Client: Which surface does this 69-residue minibinder cover? The target is a cobaltochelatase subunit from an unclassified Candidatus Accumulibacter, possibly just one domain.

Target: MQPATVVGLQQWAAHVTLDERVLAYAVAIVRASRDTPGLASGAGPRGPIALVRAARARALIGGRGFATPDDVKAVALPALRHRVTPTAEAEIEGLTADELLHSLLERVPAPRL

Starting binder: MSEKELKKIMKEFAKLFKRYKEALKKDKNDKKVRKEIKKLENQLYDLIVVLIEYMDDEEINAFIGRAKQ

Consultant: A mostly helical patch, where target A57, L60, I61, P78 and A79 offer nonpolar surface among the arginines R53, R56, R58, R81 and R83. Every structure and binding effect here is computed, not measured. Each design makes one substitution in the template, the best binder so far.

Client: Binder I64 rests against target A57, L60 and I61. Would I64Y be an upgrade for binding?

Consultant: No, a large predicted downgrade, with no reliable pose. Tyrosine may be too bulky for that spot.

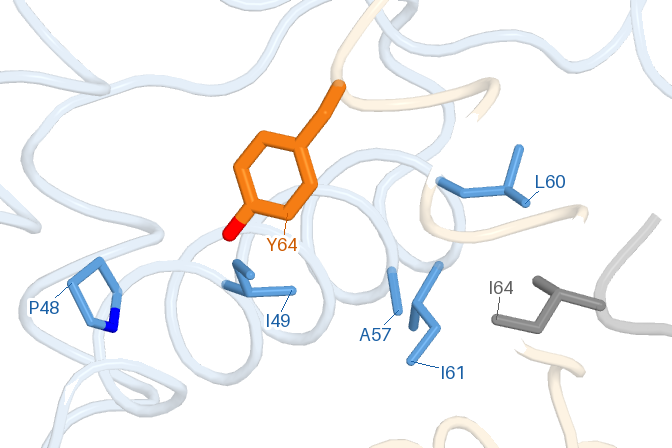
I64Y overlaid on the template pose near target A57, L60 and I61, with the old side chain gray, the new one orange and target residues blue. Throughout, dashed lines are the polar contacts of just the one model drawn; only those that persist from model to model count as bonds in the text.

Client: Binder E59 has no lasting target contact. How does E59D affect the favourability of binding?

Consultant: It falls sharply in the prediction, and the pose is uncertain. The contacts don't explain this, though aspartate generally suits helices less well.

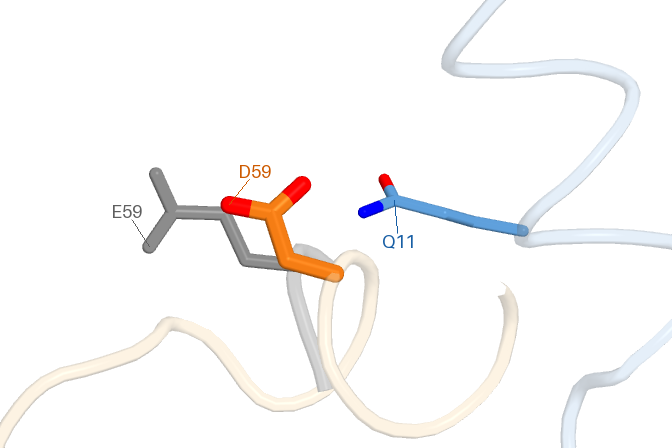
E59D overlaid on the template pose near target Q11.

Client: Binder D56, in a loop, grazes target R53. If I introduce D56E, does binding go down?

Consultant: Yes, it is predicted to drop, with no dependable pose. The charge is unchanged, so perhaps the shorter aspartate helps shape the loop.

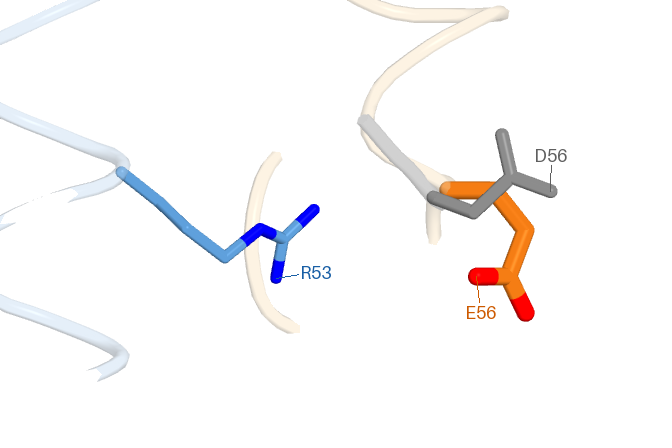
D56E overlaid on the template pose near target R53.

Client: Binder F17, in the first helix, leans on target I61. Is F17M predicted to be the better binder?

Consultant: Yes, predicted better, so it becomes the template. M17 keeps that contact, and binder K68 now reaches target I61 too. Flexible methionine may fit around the branched isoleucine more easily than a rigid ring.

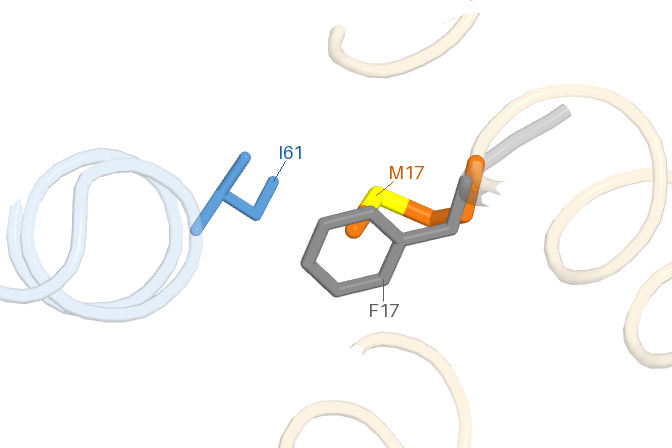
F17M beside target I61.

Client: Binder K68 also hydrogen-bonds to the backbone of target L60. Is K68R likely to gain or lose affinity?

Consultant: It is predicted to gain, and joins the template. R68 bonds to the backbones of target L60 and I61 and lies against I61 and G63, while binder L44 also meets target I61. Arginine's broad tip probably serves the exposed carbonyls at this helix end better.

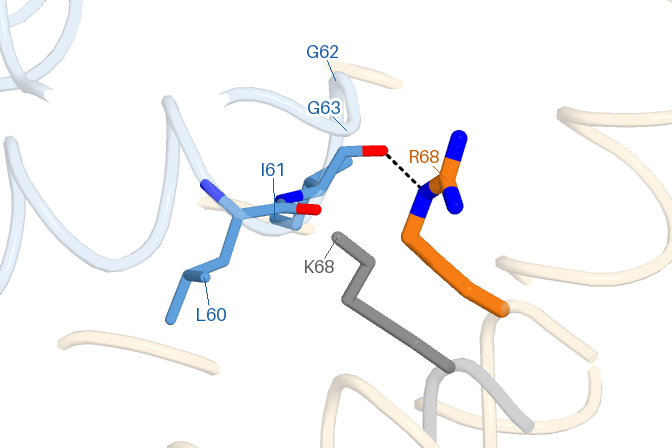
K68R with target L60, I61, G62 and G63.

Client: In this template, binder E58 holds no steady contact. Would swapping in E58D be an upgrade?

Consultant: No, more of a wash in the model, so E58 stays. D58 only brushes target A14, suggesting neither acid contributes much.

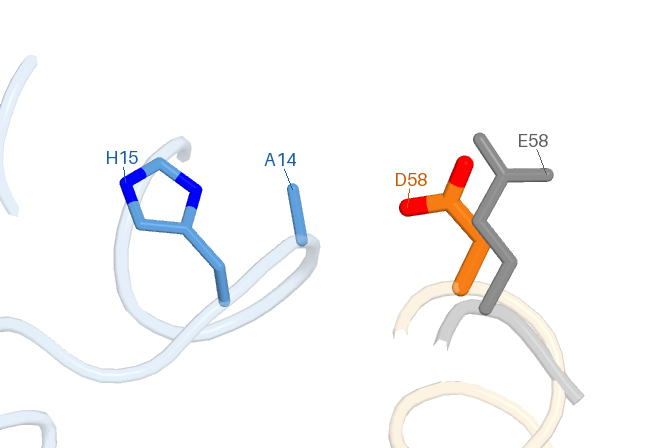
E58D near target A14 and H15.

Client: Binder E53 forms a salt bridge with target R83. What does E53Y do to the favourability of binding?

Consultant: Computed favourability goes far down. Y53 hydrogen-bonds to target R83, but a neutral hydroxyl seems a poor replacement for a charge pair.

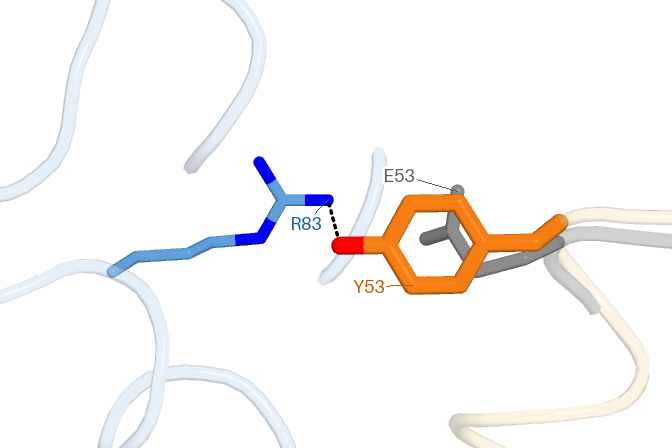
E53Y beside target R83.

Client: Binder D46 pairs with the charge of target R81. If I introduce D46Y, does binding go down?

Consultant: Yes, the prediction drops steeply. Y46 just skims target P78, and the lost salt bridge is the likely cost.

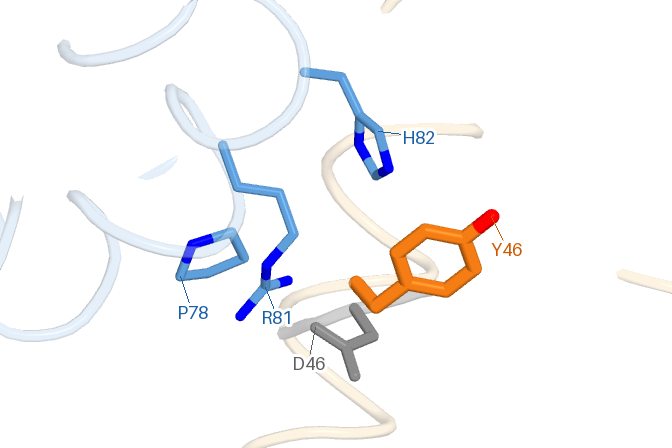
D46Y near target P78, R81 and H82.

Client: Back at binder E53, the partner of target R83, is E53Q predicted to bind better?

Consultant: No, predicted far worse. Q53 keeps no stable target contact. Glutamine is nearly glutamate's shape, so this and the tyrosine result both point to the negative charge.

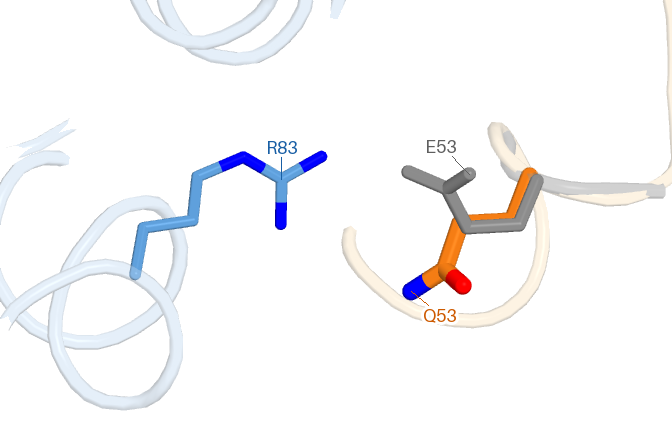
E53Q beside target R83.

Client: And at binder D46, bridged to target R81, is D46P likely to gain or lose affinity?

Consultant: It is expected to lose heavily, and no convincing pose emerges. Like tyrosine, proline removes the charge, and it may also distort the second helix.

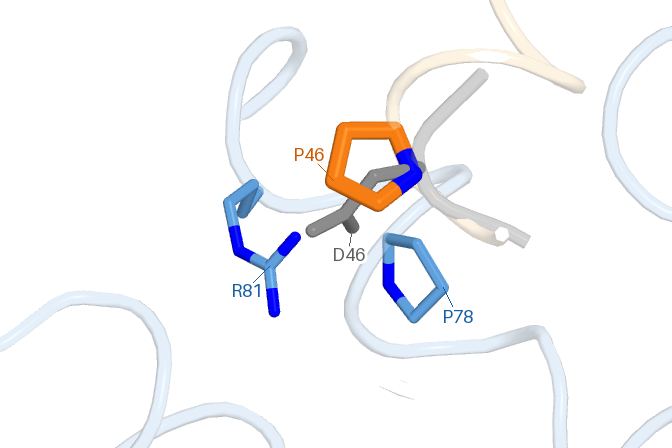
D46P overlaid on the template pose near target P78 and R81.

Client: Binder D57 makes a salt bridge with target R53. Suppose someone swaps in D57S. Is that an upgrade?

Consultant: No, a major predicted downgrade, leaving the binder's placement unclear. Serine is short and neutral, so it presumably cannot hold that arginine.

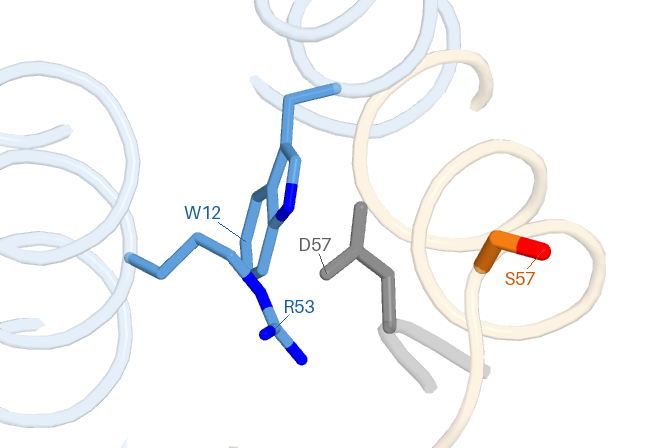
D57S overlaid on the template pose near target W12 and R53.

Client: Binder L44 sits against target I61. How does L44F affect the favourability of binding?

Consultant: It goes down a long way in the model. F44 still touches target I61, and binder Y45 and I48 add contacts with target A74 and I61, respectively. Those contacts don't account for the loss; the ring may crowd its neighbours.

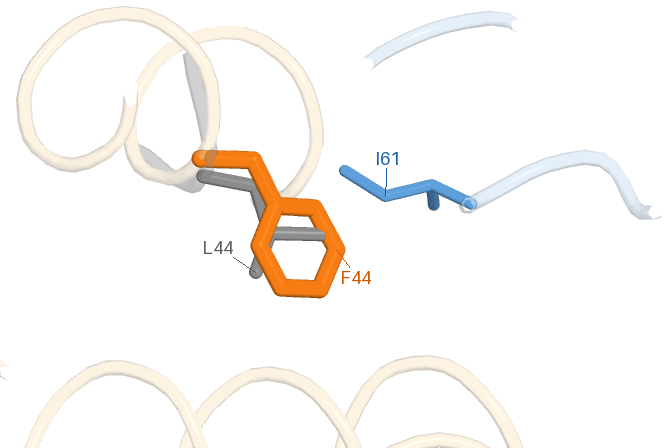
L44F beside target I61.

Client: Binder Y20 also rests on target I61. With Y20L, does binding go down?

Consultant: No, it is predicted to hold about steady, and the template keeps Y20. L20 scarcely reaches target I61, so the ring's contact appears dispensable.

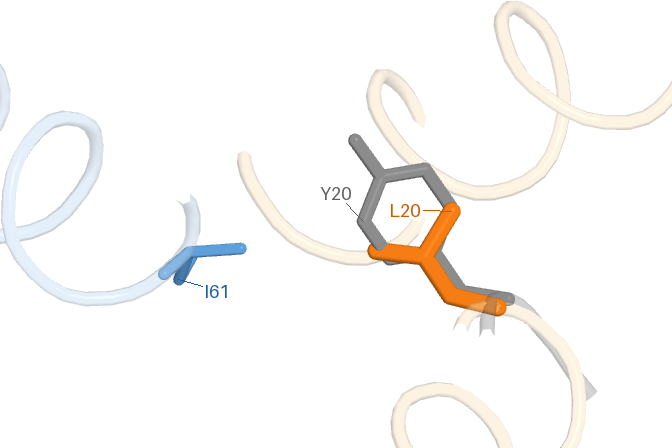
Y20L beside target I61.

Client: Binder V49 nestles against target P78 and A79. Is V49D predicted to be the better binder?

Consultant: No, predicted much worse, without a trustworthy pose. Although arginines lie nearby, this spot is nonpolar, and burying a carboxylate there is probably costly.

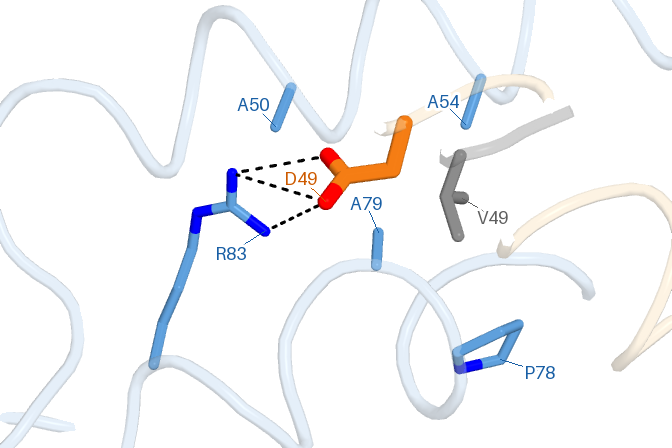
V49D overlaid on the template pose near target A50, A54, P78, A79 and R83.

Client: Binder G65, in the third helix, makes no consistent contact. Is G65I likely to gain or lose affinity?

Consultant: A gain is predicted, and the template takes it on. I65 packs against target A13 and L60, though binder I52 loses touch with target A50. Isoleucine likely covers nonpolar surface that glycine leaves bare, and may steady the helix.

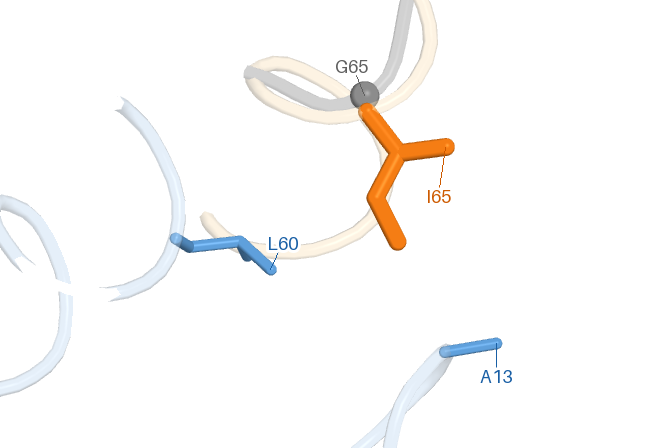
G65I with target A13 and L60.

Client: Binder Y45 hydrogen-bonds to target R58 and lies against R58, I61 and V75. Would Y45E be an upgrade?

Consultant: No, computed binding is about level, so Y45 stays. E45 forms a salt bridge with target R58 and touches A74 and V75, while binder I48 and I52 pick up target A54 and A50, respectively. The charge pair may simply offset the lost ring.

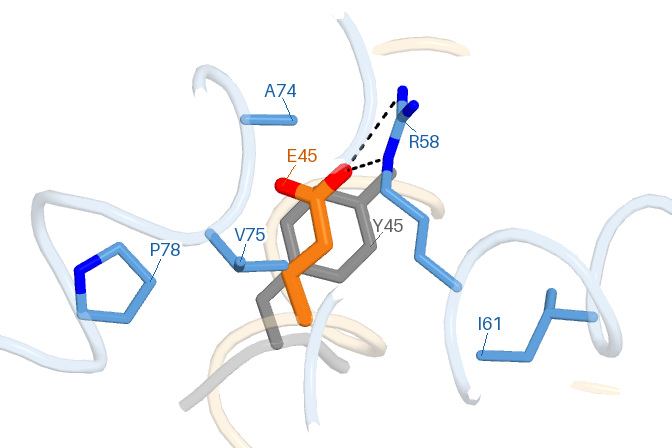
Y45E with target R58, I61, A74, V75 and P78.

Client: Which design is best overall?

Consultant: The one carrying F17M, K68R and G65I. It is predicted to bind far better than the start, with a confidently modelled interface.

Final binder: MSEKELKKIMKEFAKLMKRYKEALKKDKNDKKVRKEIKKLENQLYDLIVVLIEYMDDEEINAFIIRARQ

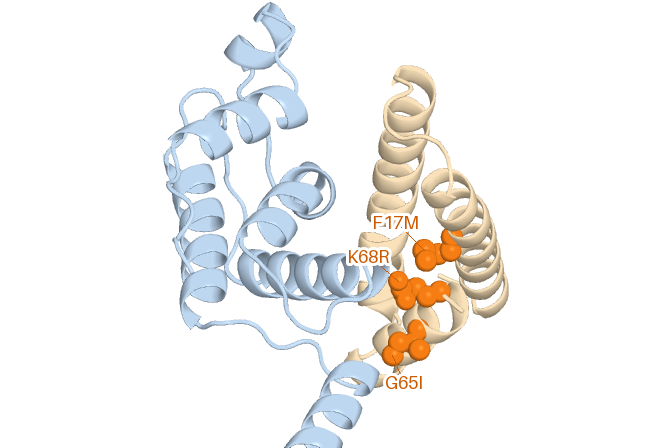
The whole final complex, with the target pale blue, the binder pale orange and the substituted side chains as orange spheres.

Client: So what does this target want from a binder?

Consultant: The predictions favor acids at binder 46, 53 and 57, facing target R81, R83 and R53. They favor aliphatic side chains on the nonpolar surface: binder V49 on target P78 and A79, I64 on A57, L60 and I61, I65 on A13 and L60, and M17 on I61. Arginine at binder 68 suits the backbone at the end of that target helix.

Binder 20, 45 and 58 tolerate the alternatives tried. The predictions argue against neutralizing the three bridging acids, putting rings at binder 44 or 64, or placing a charge at 49. Even swapping one acid for the other is disfavored at binder 56 and 59, where there is little or no target contact.